# Designing a minibinder for a RING-type E3 ubiquitin transferase

The target is a RING-type E3 ubiquitin transferase from Phaseoleae, possibly a single domain of it.

Target sequence: MEESMQCFKMIPASNEAIQTLLKKSTVVMGSEGCPICLEELDVNAECCTMPCHHVFHLQCIVTWLKTSHVCPLCRYPLPTLKN

Starting binder sequence: MNMEELKYFMRETLDRILEKYRDDYERAKSKKELYEVFRIIRKESKSELREKLEEESRAGKGEPFTEESFLLKLAPLGKMIMEELKRIKKRKFN

Co-folded model of the target and the binder:
């Protein structure tokens, strides 16, 4: 198995970054849906905004960030466990 | 199915669905109407990916299907769809 060809650089964000850098969001009607689960962002779902300003369902982005510290859309990184 | 084969399936599936709805998104007269067509495109793309992964799980050809594993595989598909929407939106409403 060649690590460079299968470079899987999925490093999780730290729990502190997940808890502190996601901001609660208000759903905007007629906007794009959640890019992770592909379902609607609506008033019944908790939504949050990454520091890069992309919006997701809270559960979706938290699940994603526990696998990969970068935004799925633009690759903006959140802090990981240092060093 | 490995991640490269899965991405190929996603690309081929999305291209077919985009062609299916071409008349609809080309007729859209506003960003709102375009977003509504893409809501349908997202729903159908997700359904086809779910069916593919469930089929492979039943055939014993990979990890068992779980909602979490499905969610993590959706993100690449979601990115592909978002890129297509951005391209079409820029072309139509520049």
């Amino acid at each position: 198995m060649e690590e460079s060809m299968q470079c899987f650089k999925m490093i999780p964000a730290s729990n502190e970054a997940i808890q502190t850098l996601l901001k609660k969001s208000t759903v905007v009607m007629g906007s794009e849906g959640c890019p992770i689960c592909l379902e609607e962002l609506d008033v019944n779902a908790e939504c949050c905004t990454m520091p890069c300003h992309h919006v997701f369902h809270l559960q979706c982005i938290v699940t994603w960030l526990k696998t990969s510290h970068v935004c799925p859309l633009c690759r903006y990184p959140l802090p990981t466990l240092k060093n | 199915m490995n991640m490269e084969e899965l991405k190929y399936f996603m690309r081929e599936t999305l291209d077919r669905i985009l062609e299916k709805y071409r008349d609809d998104y080309e007729r859209a007269k506003s960003k709102k109407e375009l977003y509504e067509v893409f809501r349908i495109i997202r729903k159908e793309s997700k359904s086809e990916l779910r069916e593919k992964l469930e089929e492979e799980s039943r055939a014993g050809k990979g990890e068992p299907f779980t909602e979490e594993s499905f969610l993590l595989k959706l993100a690449p598909l979601g990115k592909m769809i978002m890129e297509e929407l951005k391209r079409i939106k820029k072309r139509k409403f520049n």

Every structure and outcome here reflects a prediction of the interface, not a laboratory measurement.

## Variant 1

Carrying Arg39 to Lys, Arg42 to His and Leu77 to Arg, the binder is predicted to attach less firmly than the starting design. Both helix 2 arginines originally form salt bridges with target Glu40, while Arg42 and helix 3's Leu77 rest against target Leu38. The variant has no reliable placement, perhaps because it weakens charge pairing and nonpolar packing together. The starting design stays.

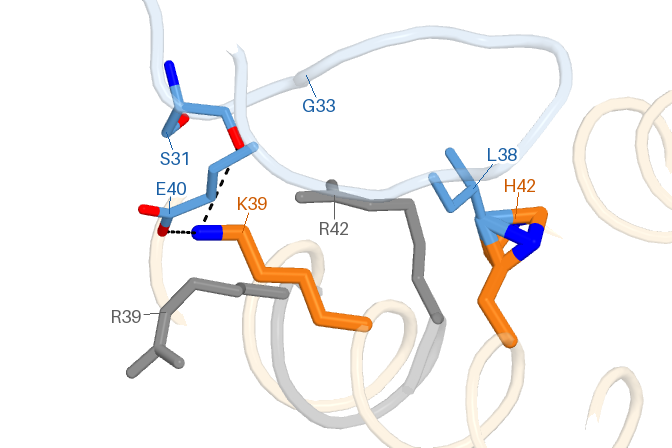
Arg42 to His and Arg39 to Lys near target Leu38 and Glu40, with old side chains gray, new ones orange and target residues blue. These views use one predicted model apiece and draw its polar contacts as dashes; the discussion ignores those that don't recur across predictions.

## Variant 2

Tyr35 to His, Leu71 to Gly and Leu85 to Arg, applied to the starting design, yield a looser predicted binder and are dropped. Leu71 on helix 3 normally nestles among target Ile36, Cys37, Cys60 and Thr63, while binder Tyr35 and Leu85 lie by target Glu32. No convincing complex emerges. Glycine has no side chain to fill Leu71's place and favors helices poorly, making it a plausible cause.

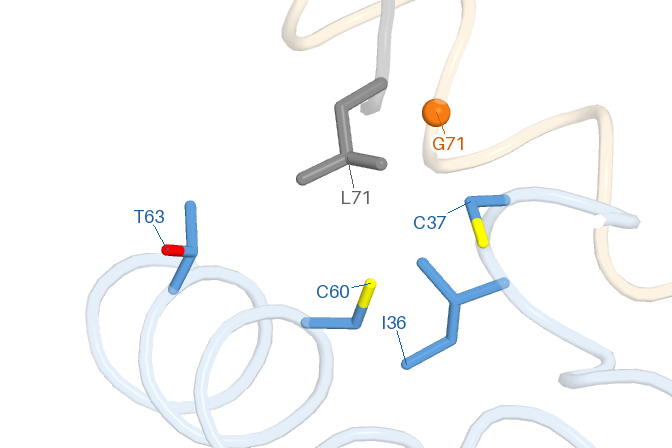
Leu71 to Gly among target Ile36, Cys37, Cys60 and Thr63.

## Variant 3

In the modelled complex, the variant with Leu74 to Trp and Lys79 to Glu binds far less favorably than the starting design, which stays. On helix 3, Leu74 originally lies against target Cys37 and Leu38, and Lys79 grazes target Pro72 and Leu73. The bulky tryptophan may not fit, but the variant's position is too uncertain to tell.

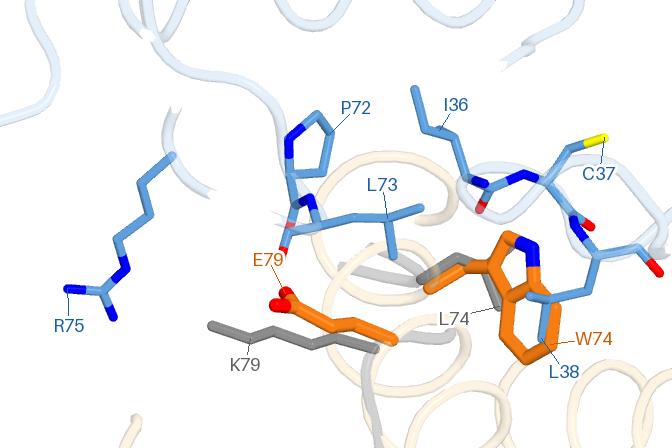
Leu74 to Trp and Lys79 to Glu, overlaid on the earlier pose near target Cys37, Leu38 and Leu73.

## Variant 4

With Arg42 to Tyr and Lys46 to Asn, predicted binding falls far short of the starting design, and neither substitution is kept. Lys46 on helix 2 normally hydrogen-bonds to the target's Cys37 backbone, leans on its Leu38 and pairs with its Glu39. Removing this charge along with Arg42's leaves less to complement target Glu39 and Glu40, which may explain why the variant cannot be placed reliably.

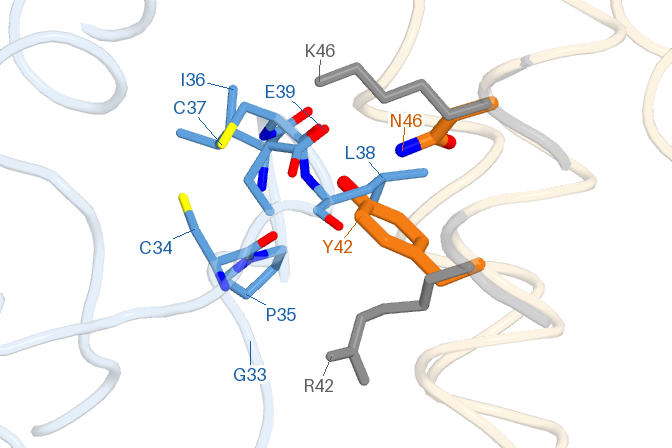
Arg42 to Tyr and Lys46 to Asn, overlaid on the earlier pose near target Cys37, Leu38 and Glu39.

## Variant 5

Glu48 to Arg with Leu74 to Gln is expected to bind more tightly than the starting design. Position 48 on helix 2 makes no lasting target contact in either form. Gln74 keeps the contact with target Cys37 but gives up target Leu38, and binder Lys79 now settles against target Leu73. These contacts do not clearly explain the gain. Both substitutions carry forward in the best design so far.

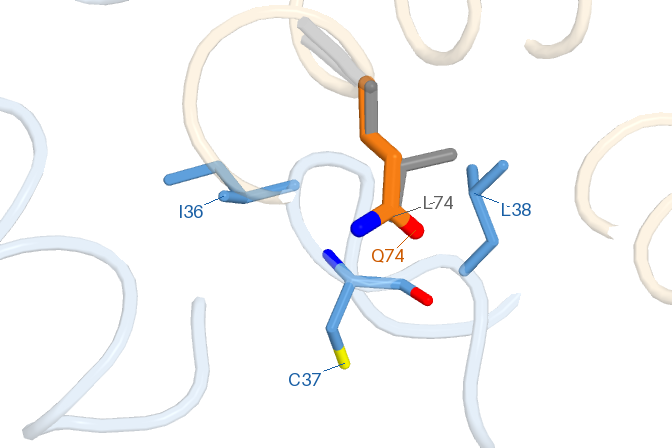
Leu74 to Gln beside target Ile36, Cys37 and Leu38.

## Variant 6

Carrying Tyr35 to Gln, Gly78 to Ser and Lys86 to Glu, the binder is predicted to attach much less firmly, and the set is dropped. Beforehand, Tyr35 on helix 2 touches target Gly30; on helix 3, Gly78 skims target Pro35 and Leu38, and Lys86 has no stable partner. Even a serine might crowd the close approach at position 78, though there is no trustworthy pose to confirm it.

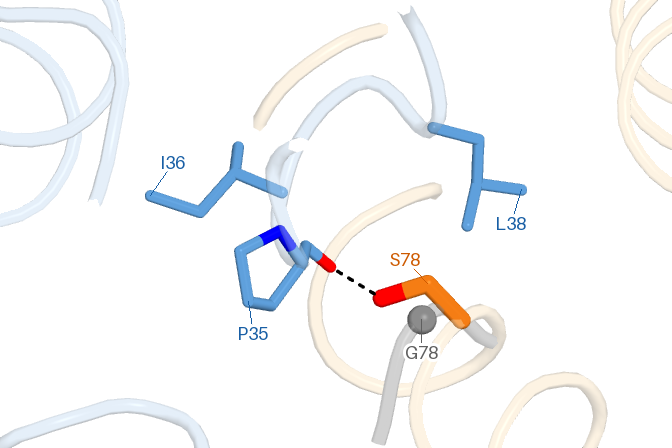
Gly78 to Ser facing target Pro35, Ile36 and Leu38.

## Variant 7

Arg39 to Lys and Leu71 to Tyr yield a much looser binder in the prediction and are discarded. Tyr71 gains a hydrogen bond to the backbone of target Cys60 but loses leucine's contact with target Cys37. Binder Glu68 leaves target Thr63, and Lys39 only brushes target Glu40, where arginine packs. The larger ring may fit this site poorly despite its extra bond.

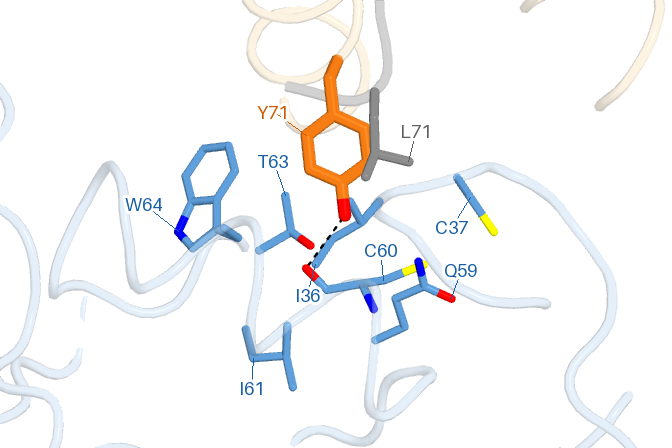
Leu71 to Tyr among target Ile36, Cys37, Cys60 and Thr63.

## Variant 8

In the computed complex, the variant with Arg39 to Ala, Glu68 to Lys and Met82 to Tyr binds more favorably than the best design so far, and replaces it. On helix 3, Met82 lies against target Glu32, Pro35 and Leu73; Tyr82 keeps the last of these and hydrogen-bonds to target His54. Ala39 hardly reaches target Glu40, and Lys68 lets go of target Thr63. The new bond plausibly outweighs these losses, though it is not tested alone.

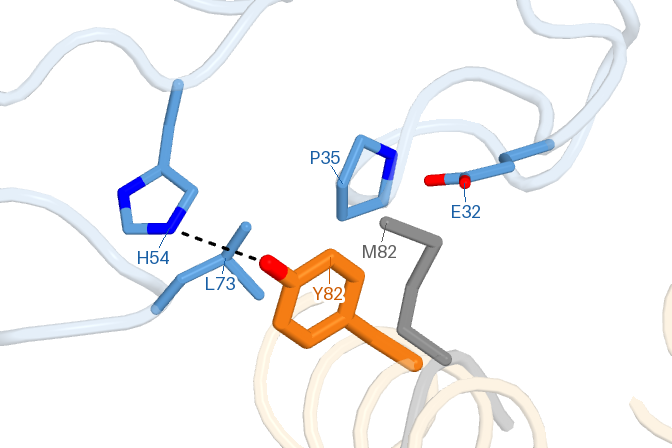
Met82 to Tyr near target Glu32, Pro35, His54 and Leu73.

## Variant 9

With Arg42 to Glu and Lys89 to Arg, modelled binding greatly underperforms the best design so far, which stays. There, Arg42 hydrogen-bonds to the target's Glu32 backbone, covers its Leu38 and pairs with its Glu40, while helix 3's Lys89 pairs with target Glu32. The variant finds no dependable pose. Position 89 keeps its charge, so repulsion between binder Glu42 and this acidic surface is the likelier cause.

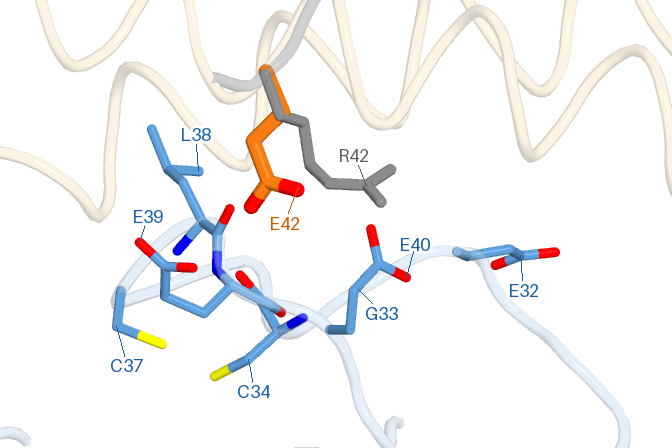
Arg42 to Glu, overlaid on the earlier pose near target Glu32, Leu38 and Glu40.

## Variant 10

Lys46 to Leu with Gln74 to His is expected to be far looser than the best design so far and is not kept. Leucine's side chain can make neither lysine's salt bridge to target Glu39 nor its hydrogen bond to the backbone of target Cys37, a likely cost. Binder Gln74 also touches that cysteine, but with the variant's placement unresolved, histidine's share is unknown.

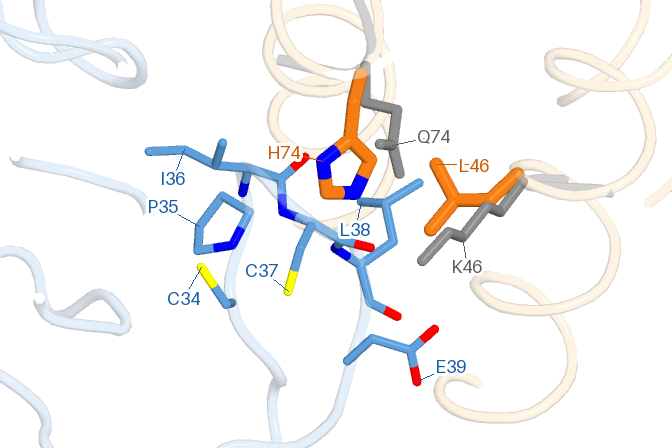
Gln74 to His and Lys46 to Leu, overlaid on the earlier pose near target Cys37, Leu38 and Glu39.

## Variant 11

Carrying Lys7 to Leu, Leu85 to Arg and Lys86 to Glu, the binder is predicted to attach more firmly, and all three carry forward. On helix 3, Arg85 turns a packing contact with target Glu32 into a salt bridge, while binder Lys89 loses its own. Position 7, on helix 1, and position 86 have no steady target partner before or after, so the arginine is the most plausible contributor.

Elsewhere, binder Arg42 trades its bonds to target Glu32 and Glu40 for contact with target Gly33 and a hydrogen bond to the backbone of target Leu38. Binder Gln74 also reaches target Ile36.

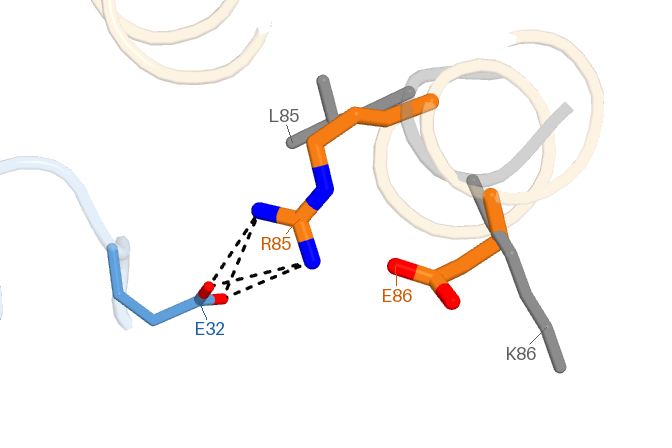
Leu85 to Arg and Lys86 to Glu with target Glu32.

## Variant 12

Tyr35 to His, Gln74 to Lys and Arg85 to Lys yield a looser predicted binder and are set aside. Each adds hydrogen bonding: His35 to target Glu40, His35 and Lys85 to the backbone of target Ser31, and Lys74 to that of target Cys37. However, binder Arg42 and Lys46 lose their bonds to the target backbone, and binder Glu86 approaches the like-charged target Glu32. These costs may outweigh the gains, even with Arg42's salt bridge restored.

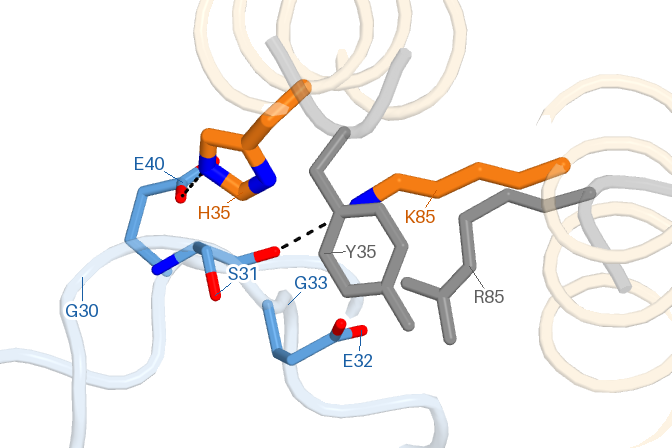
Tyr35 to His and Arg85 to Lys near target Ser31, Glu32 and Glu40.

## Variant 13

In the modelled complex, the variant with Lys43 to Ser and Ala75 to Ser binds less favorably than the best design so far, which stays. Position 43 on helix 2 has no persistent target contact either way. Ser75 on helix 3 still meets target Trp64, but binder Leu72 loses target Thr67. A polar hydroxyl may suit the tryptophan ring less well than alanine's methyl group.

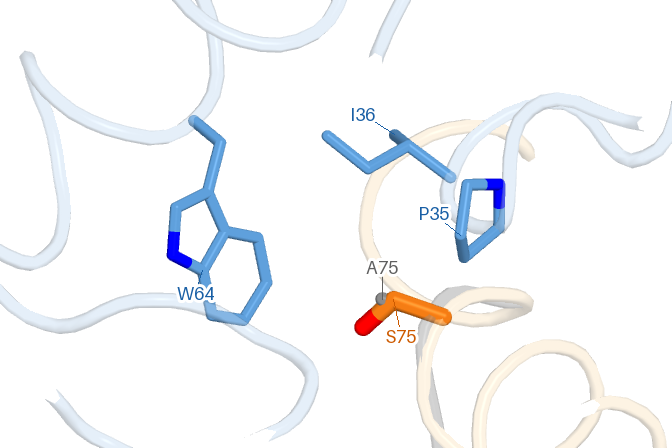
Ala75 to Ser beside target Pro35, Ile36 and Trp64.

## Variant 14

With Lys68 to Glu, Leu77 to Phe and Tyr82 to Met, computed binding underperforms the best design so far, and the set is dropped. Glu68 regains target Thr63 and Met82 regains target Pro35, but the hydrogen bond to target His54 disappears and Phe77 loses leucine's hold on target Leu38. Binder Arg42 also loses its backbone bond, and Gln74 its contact with target Ile36. Any of these losses could contribute.

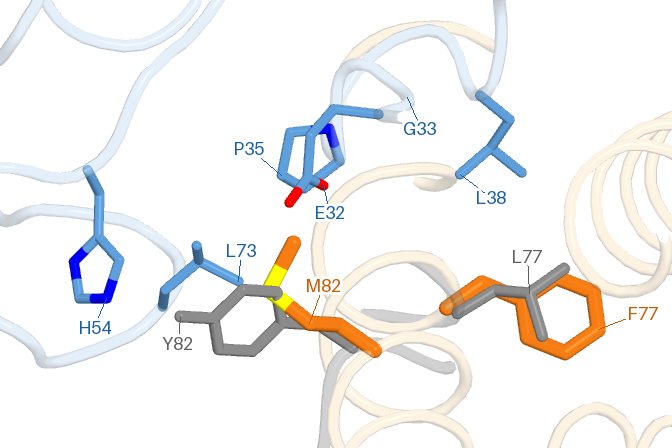
Tyr82 to Met and Leu77 to Phe near target Pro35, Leu38, His54 and Leu73.

## Variant 15

The combination of Leu71 to Glu, Ala75 to Ser and Lys79 to Phe is expected to be far looser than the best design so far and is discarded. It alters helix 3 residues that meet target Ile36, Trp64 and Leu73, respectively, and no credible complex results. Putting a charge into Leu71's largely nonpolar site is probably costly.

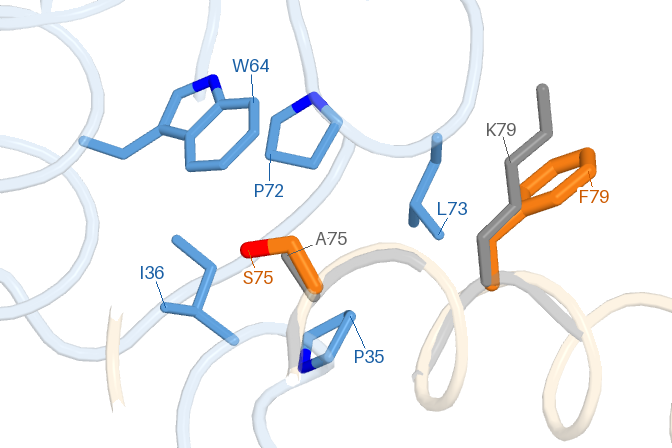
Lys79 to Phe and Ala75 to Ser, overlaid on the earlier pose near target Trp64, Pro72 and Leu73.

## Variant 16

Carrying Leu72 to Phe, Lys79 to Met and Arg85 to Leu, the binder is predicted to attach much less firmly, so none is kept. On helix 3, Phe72 retains target Trp64 and Thr67 and adds target Met5, but Met79 only grazes target Leu73, and binder Leu71 loses target Cys37. Leu85 gives up the salt bridge to target Glu32, which now lies close to binder Glu86. Exchanging attraction for repulsion may explain part of the drop.

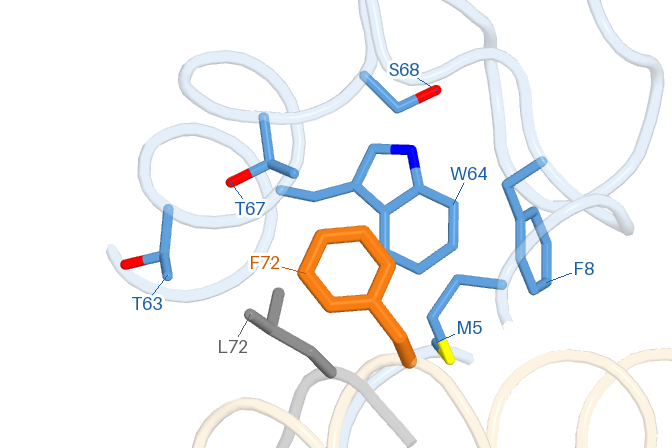
Leu72 to Phe near target Met5, Trp64 and Thr67.

## The resulting design

Variant 11 is the best overall, with far better predicted binding than the start. It carries Lys7 to Leu, Arg39 to Ala, Glu48 to Arg, Glu68 to Lys, Leu74 to Gln, Met82 to Tyr, Leu85 to Arg and Lys86 to Glu.

Final sequence: MNMEELLYFMRETLDRILEKYRDDYERAKSKKELYEVFAIIRKESKSRLREKLEEESRAGKGEPFTEKSFLLKQAPLGKMIYEERERIKKRKFN

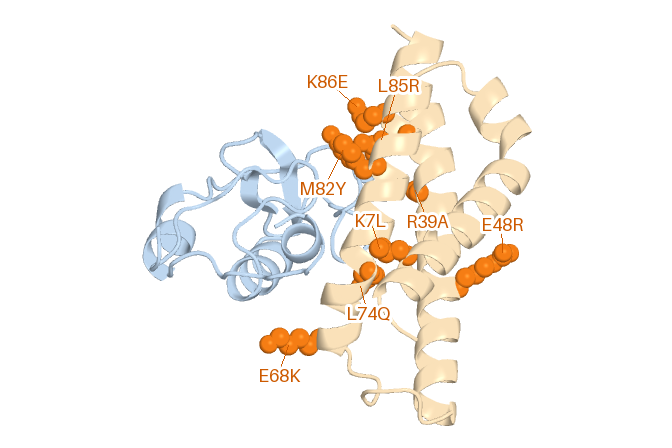
The final complex, with the target pale blue, the binder pale orange and side chains that differ from the start as orange spheres.

## What this target wants from a binder

Substitutions always come in groups here, so preferences at single positions are inferences. On helix 2, the predictions favor long, positive side chains: Arg42 and Lys46 hydrogen-bond to the target backbone beside its acidic Glu39 and Glu40.

On helix 3, they favor nonpolar side chains of modest size: Leu71 against target Ile36, Cys37 and Thr63, Leu72 and Ala75 against target Trp64, and Leu77 against target Leu38. Around these, they favor Gln74 by target Ile36 and Cys37, Lys79 against target Leu73, Tyr82 bonded to target His54, and Arg85 paired with target Glu32.

The predictions argue against removing the positive charge at binder positions 42 and 46, replacing Leu71, adding rings at 72, 74 or 77, and placing serine at 75 or 78. They also disfavor variants that bring an acidic side chain close to target Glu32, even when new hydrogen bonds form elsewhere.